# Designing a nanobody against a Pseudomonas immunity protein

Target, an immunity protein from Pseudomonas: MNIIEQIVKNEPLEEIVTVFALLKPLPHLDMMIRRHNPELVQHGELERTYTKLFEAGILAIGQKGLCIKGPNWKAPKFFLEKRYT

Starting nanobody, numbered sequentially along the chain: DVQLVESGGGLVQPGGSLRLSCAASGRTSSIRTMGWFRQAPGKEREFIGAIRVSDGTTYYAVSEKGRFTISRDNSKNTLYLQMNSLRPEDTAVYYCAASTRRYLGFAEDYYDYWGQGTLVTVSS

The predicted pose of the binder on its target:
Amino acid sequence: MNIIEQIVKNEPLEEIVTVFALLKPLPHLDMMIRRHNPELVQHGELERTYTKLFEAGILAIGQKGLCIKGPNWKAPKFFLEKRYT
Amino acid sequence: DVQLVESGGGLVQPGGSLRLSCAASGRTSSIRTMGWFRQAPGKEREFIGAIRVSDGTTYYAVSEKGRFTISRDNSKNTLYLQMNSLRPEDTAVYYCAASTRRYLGFAEDYYDYWGQGTLVTVSS
């Protein structure tokens, strides 16, 4: 089980998006999550999570479909604790 | 299908304002998202912002926050871009785009319908 799969299966959606929206456009992230843990996103949760994080200043919209860190961005716990290294 | 026609571009002095319009026609009921992009000479096309048609939620690229406002008139199928405090670096061709896709997206390849563009020149 690779590191990305472990994160998607074990971490809250909000924390997954906080990190991976910097690396993947929303539709690619949706496809990745659906592959490993479809229950997280089957009722439109991904779009709502992006909107929540934009409103909180945690993410901002960059170019080419990627997000950038907003002024209130903080690394999630799983990232700070290096759980999947 | 969907046709998009921009209007309202032109020459404006620095510090001025301009409102762009984008009239949508054809199968407009299938549109889920509308957006504005621009392309300055010698640069890649950049995302300005988008509106979700279902609830009017707006999303702005960080570089445009505060000076530009996106709105839409549902009864006229018309998207607007209000631009204030214009600067010479805002000189570009401005494009209206629309997507029928289910997911929210900000990359240009998620928009299947495009207008021809309207030129905005900011110069004294």

Every complex described here is a computed model, and every binding outcome is predicted rather than measured.

## CDR2 and CDR3 along the target's helical face

Q: What does Tyr59Trp, in the binder's CDR2, do to predicted binding?

A: Predicted binding is weaker, and the starting design remains the current lead. Tyr59 forms a hydrogen bond with the target's Thr51 while resting against its Phe54 and Ile61. Tryptophan keeps the nonpolar contacts but loses the hydrogen bond. This suggests that the tyrosine hydroxyl is worth more here than a larger ring.

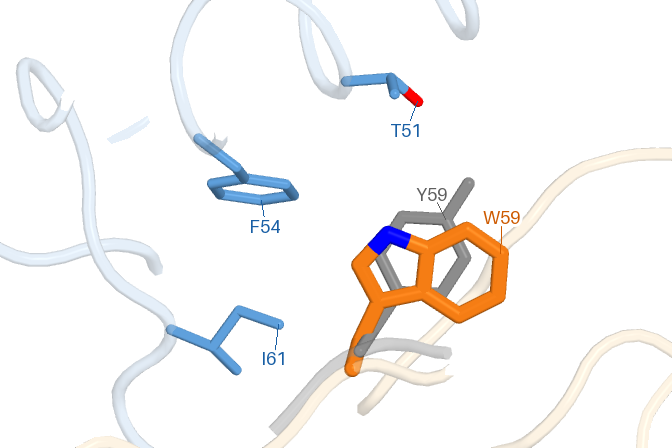
Tyr59Trp, with the old side chain in gray, the new one in orange, and the target's Thr51, Phe54 and Ile61 in blue. Here and below, any dashes link polar atoms that lie close in one sampled model; the text follows the consensus of the predictions, so the two can differ.

Q: How does the variant with Arg102Lys in CDR3 fare?

A: It is predicted to bind worse, so arginine stays. Arg102 only grazes the target's Glu47, yet with lysine the binder cannot be placed reliably on the target. Both side chains are positive, so arginine's reach or its broad guanidinium group may matter, but such a marginal contact does not explain the result.

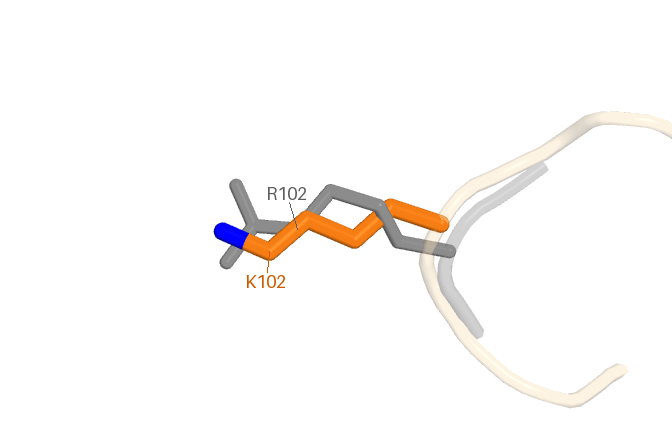
Arg102Lys, with the variant overlaid on the earlier design's pose.

## CDR1 and CDR3 around the target's Glu47 and Pro27

Q: What is the predicted effect of Arg32Tyr in CDR1?

A: The predicted effect is positive, and this variant becomes the current lead. Arg32 has no persistent contact with the target, whereas tyrosine lies against the target's Glu47 and hydrogen-bonds to it. Meanwhile, the binder's Tyr103 shifts its packing from the target's Asp30 to Pro27. Arginine might seem the natural partner for a glutamate, but a rigid ring may present a hydrogen-bond donor more dependably than a long, flexible chain.

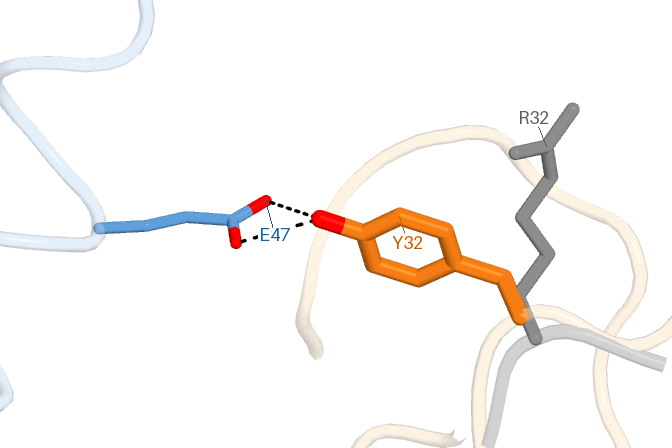
Arg32Tyr beside the target's Glu47.

Q: With Tyr32 in place, what follows from Tyr103His in CDR3?

A: Predicted affinity is essentially unchanged, and the current lead keeps its tyrosine. Histidine sits against the target's Pro27 just as tyrosine does. That contact apparently has no particular need for the larger ring or its hydroxyl.

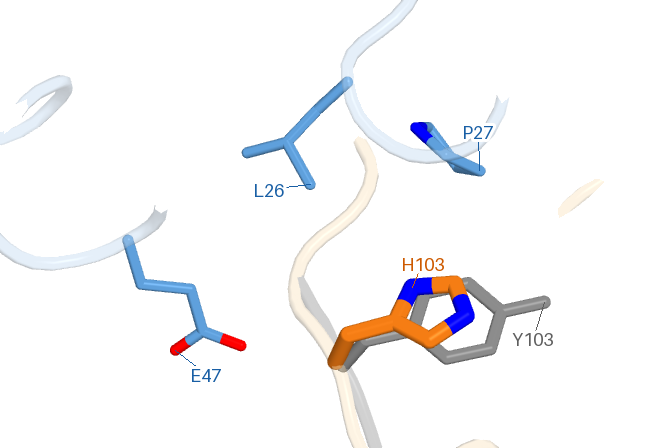
Tyr103His with the target's Leu26, Pro27 and Glu47.

Q: Back in CDR1, how does Tyr32Asp compare with the current lead?

A: Predicted affinity decreases sharply, and Tyr32 is retained. Aspartate gives up both the hydrogen bond and the packing with the target's Glu47. It is short and negative, so it probably fails to reach the glutamate and may be repelled by it. The binder's Tyr103, Leu104 and Phe106 pick up contacts with the target's Leu26, Tyr50 and Gly65, respectively, but these do not compensate.

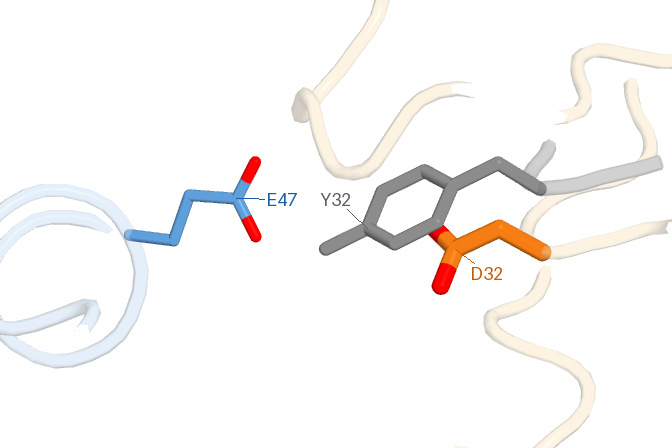
Tyr32Asp and the target's Glu47.

Q: What happens with Leu104Phe in CDR3?

A: This variant is predicted to bind far worse and is set aside. Leu104 nestles against the target's Leu26 and Glu47, with a backbone hydrogen bond to the latter. Phenylalanine preserves the Glu47 interactions but loses Leu26, and the binder's Tyr103 comes away from the target's Pro27. Both side chains are hydrophobic, so the likely problem is shape: a broad, flat ring may not fit where branched leucine does.

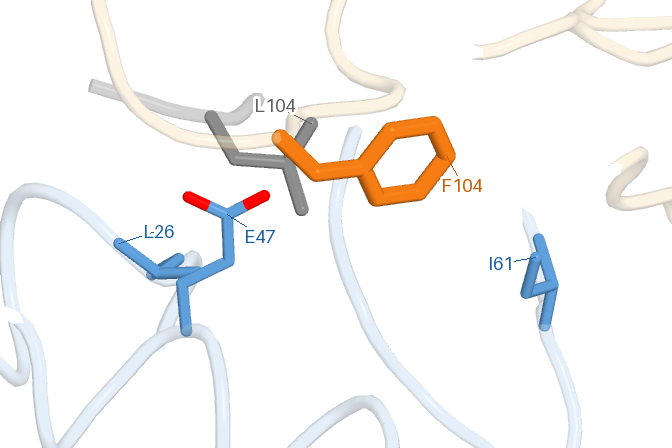
Leu104Phe among the target's Leu26, Glu47 and Ile61.

Q: What is predicted when Tyr32Ala in CDR1 is combined with Tyr103Phe in CDR3?

A: The pair is predicted to be very harmful, and neither substitution is kept. In the current lead, Tyr32 engages the target's Glu47 and Tyr103 touches its Pro27, but the variant yields no trustworthy binding arrangement. Losing the Tyr32 ring and hydroxyl is a plausible cause, given the result with aspartate. However, neither substitution is tested alone, so their shares are unknown.

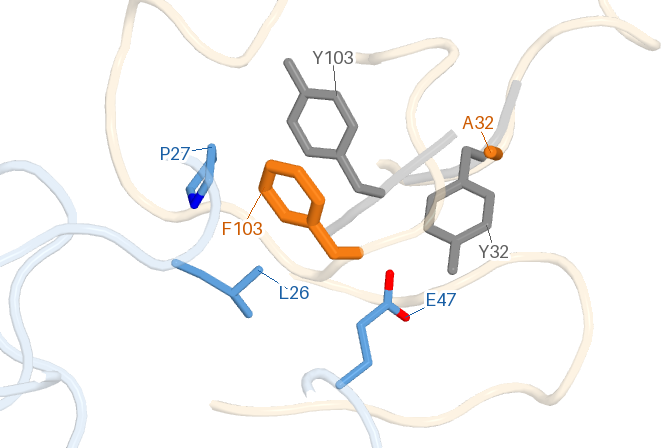
Tyr32Ala and Tyr103Phe overlaid on the earlier design's pose, with the target's Leu26, Pro27 and Glu47.

Q: How does Leu104Lys in CDR3 affect the design?

A: Predicted binding is much weaker, so leucine stays. Lysine could in principle pair with the target's Glu47, but the model finds no convincing way to dock this variant. Leucine also contacts the target's nonpolar Leu26, and placing a charged group in such surroundings probably costs more than any attraction repays.

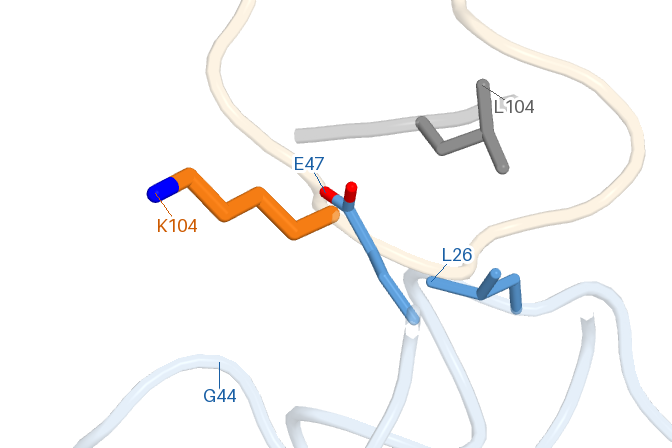
Leu104Lys superimposed on the earlier design's pose, with the target's Leu26, Gly44 and Glu47.

## CDR2 and the target's Phe54 and Ile61 patch

Q: What does Thr57Glu in CDR2 do?

A: Its predicted effect is negative, and the current lead stands. Thr57 makes only glancing contact with the target's Thr51. Glutamate finds no lasting partner, and the binder sits differently on the target. Extra negative charge may be unwelcome on a loop that faces the target's Glu47, although the contacts do not establish this.

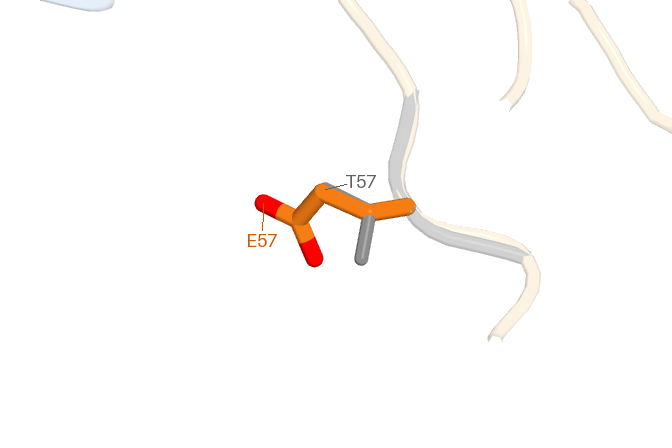
Thr57Glu, with the earlier binder overlaid on the variant's pose.

Q: How does predicted affinity respond to Phe106Val in CDR3?

A: It decreases greatly, and phenylalanine is retained. Phe106 lies on a hydrophobic patch formed by the target's Phe54 and Ile61. With valine, the binder's placement becomes uncertain. Valine is also nonpolar, but it is probably too short to cover the surface that the aromatic ring spans.

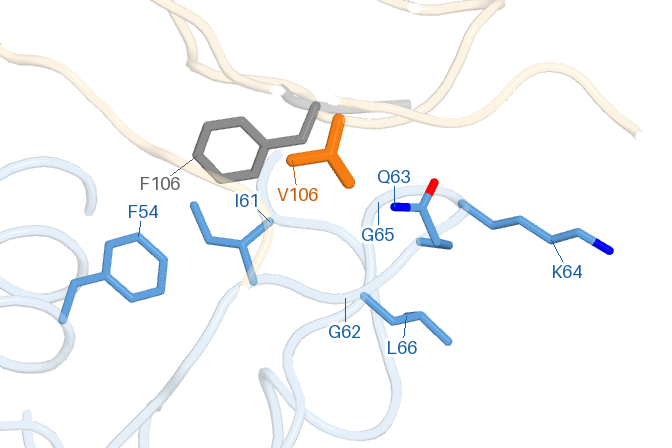
Phe106Val overlaid on the earlier design's pose, with target residues including Phe54, Ile61 and Gly65.

Q: What is the outcome of Arg52Ile in CDR2?

A: The variant is predicted to bind much worse and is dropped. Arg52 forms a salt bridge with the target's Glu47, which a short, uncharged isoleucine cannot reproduce. No reliable complex emerges for the variant, consistent with this charge pair helping to anchor the binder.

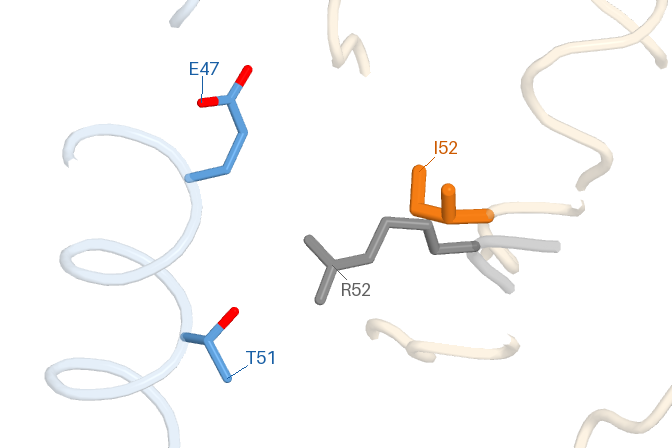
Arg52Ile with the target's Glu47 and Thr51.

Q: In the same loop, what comes of Asp55Ser?

A: Predicted affinity increases, and Ser55 joins Tyr32 in the current lead. Neither aspartate nor serine holds a contact with the target, so there is no direct explanation. Removing a negative charge may ease the loop's approach to the target's Glu47.

The contacts that change lie elsewhere. In the binder's framework, Glu46 now rests against the target's Gln63. The binder's Phe47 gains contact with the target's Gly65, and its hydrogen bond to Gln63 now runs between the backbones. The binder's Val62 leaves the target's Ile68, and its Tyr32 loses the hydrogen bond to Glu47, so that bond appears dispensable.

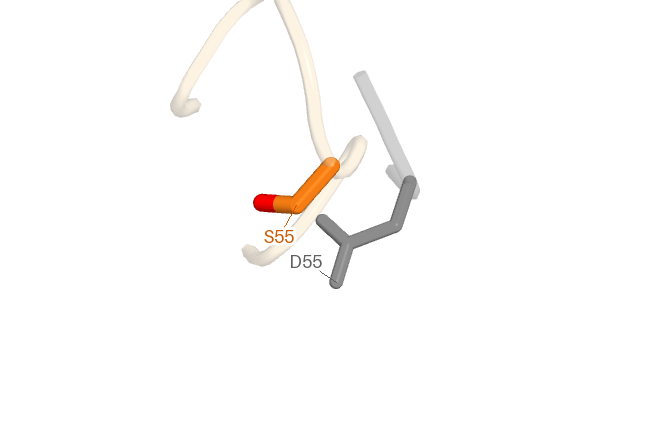
A close-up of Asp55Ser in the binder.

## CDR3 and CDR2 across the target's helices and strands

Q: Now that the current lead carries Ser55, what does Leu104Lys do?

A: The predicted effect is strongly negative, and leucine is kept. Leu104 now lies against the target's Glu47 and Tyr50, and the lysine variant again lacks a dependable placement. Although leucine's neighbors have shifted, the position still seems to need a nonpolar side chain of its size and shape.

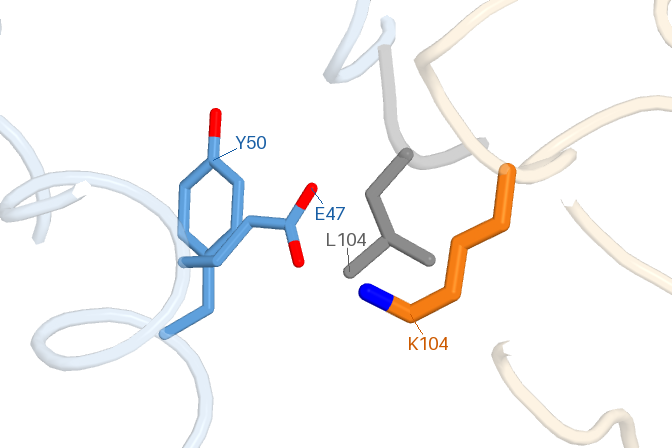
Leu104Lys overlaid on the earlier design's pose, beside the target's Glu47 and Tyr50.

Q: What is predicted when Val53Trp in CDR2 is combined with Tyr103Ala in CDR3?

A: Predicted binding is stronger, and both substitutions enter the current lead. Binder position 53 has no stable target contact with either side chain. Tyr103 has by now settled against the target's Asp30 and Arg34, whereas alanine touches Pro27 and Asp30.

The binder's neighboring Arg102 gains a salt bridge with the target's Asp30 and packs against its Arg34, despite bringing like charges close together. Removing the bulky tyrosine may make room for this arrangement. Because the substitutions arrive together, however, neither can be given the credit.

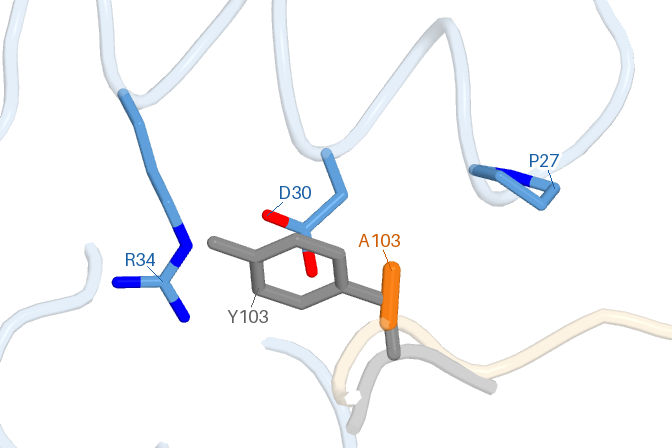
Tyr103Ala with the target's Pro27, Asp30 and Arg34.

Q: With Trp53 and Ala103 present, how does Phe106Val fare?

A: It is predicted to be very harmful, so Phe106 remains. The ring now contacts the target's Leu26 and Gly65 as well as Phe54 and Ile61. Valine once more leaves the model without a well-defined complex, which supports the idea that this patch needs a large hydrophobic side chain.

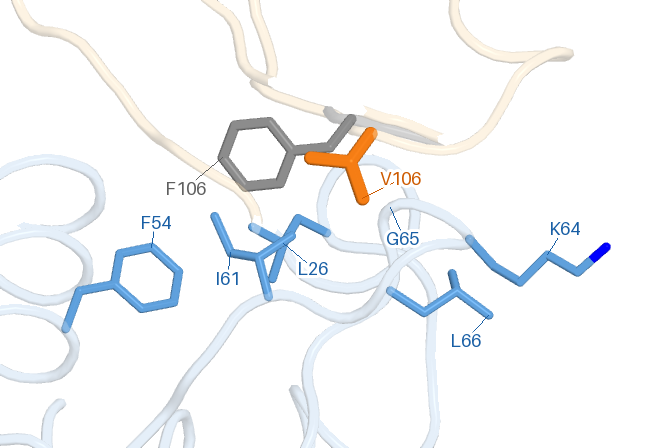
Phe106Val superimposed on the earlier design's pose, with target residues including Leu26, Phe54, Ile61 and Gly65.

Q: What does Arg52Lys in CDR2 do to the current lead?

A: Predicted affinity decreases, and arginine stays. Lysine keeps the salt bridge with the target's Glu47 and also packs against it. The binder's Tyr32 regains its hydrogen bond to that glutamate, and Leu104 regains its packing there. However, the binder's Arg102 loses its salt bridge with the target's Asp30 and its contact with Arg34. Positive charge at position 52 thus seems to do only part of the job, and arginine's geometry may help the binder reach both acidic sites at once.

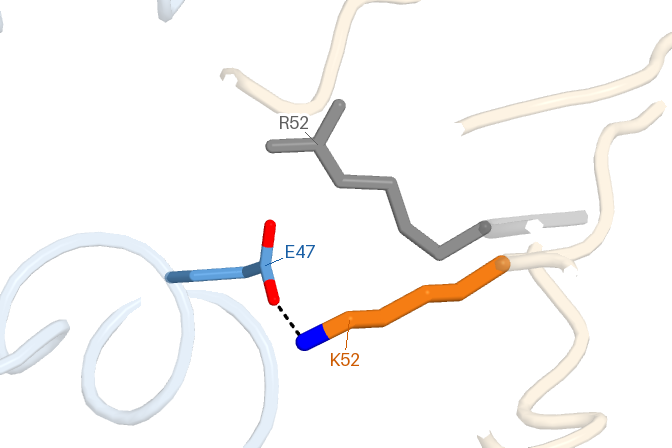
Arg52Lys beside the target's Glu47.

## The interface as a whole

The best design carries Arg32Tyr, Val53Trp, Asp55Ser and Tyr103Ala, and it is predicted to bind far better than the starting nanobody. Its interface is modeled with confidence.

Final sequence: DVQLVESGGGLVQPGGSLRLSCAASGRTSSIYTMGWFRQAPGKEREFIGAIRWSSGTTYYAVSEKGRFTISRDNSKNTLYLQMNSLRPEDTAVYYCAASTRRALGFAEDYYDYWGQGTLVTVSS

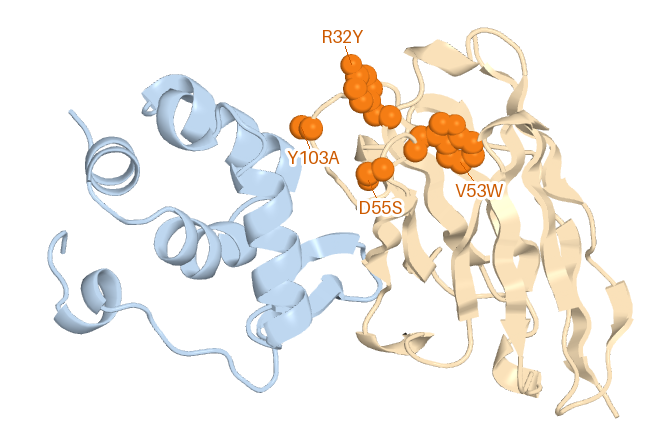
The final complex, with the target in pale blue, the binder in pale orange, and the side chains that differ from the start as orange spheres.

The predictions favor a binder that meets the target's acidic residues with arginines: Arg52 for the target's Glu47 and Arg102 for its Asp30. On the nonpolar surface, they favor a large aromatic Phe106 over the target's Leu26, Phe54, Ile61 and Gly65, and a branched, aliphatic Leu104 against its Tyr50. The binder's Tyr59 suits a mixed site, offering a ring to the target's Phe54 and a hydroxyl to its Thr51.

Other contacts go untested by substitution. The binder's Glu44 pairs with the target's Lys64, its Glu46 and Phe47 engage Gln63, and its Tyr110 rests on Pro27. Backbone hydrogen bonds link the binder's Val62 and Ala107 to the target's Ile61 and Gly65, respectively.

Around this core, the predictions favor tyrosine at binder position 32 and serine at 55, although neither holds a steady target contact in the final model. Trp53 and Ala103 are supported only as a pair. They weigh against acidic side chains at binder positions 32, 55 and 57, lysine in place of either interface arginine, and tryptophan at 59. Along with replacing Tyr32 by aspartate, the single substitutions predicted to cost most are isoleucine at 52, phenylalanine or lysine at 104, and valine at 106.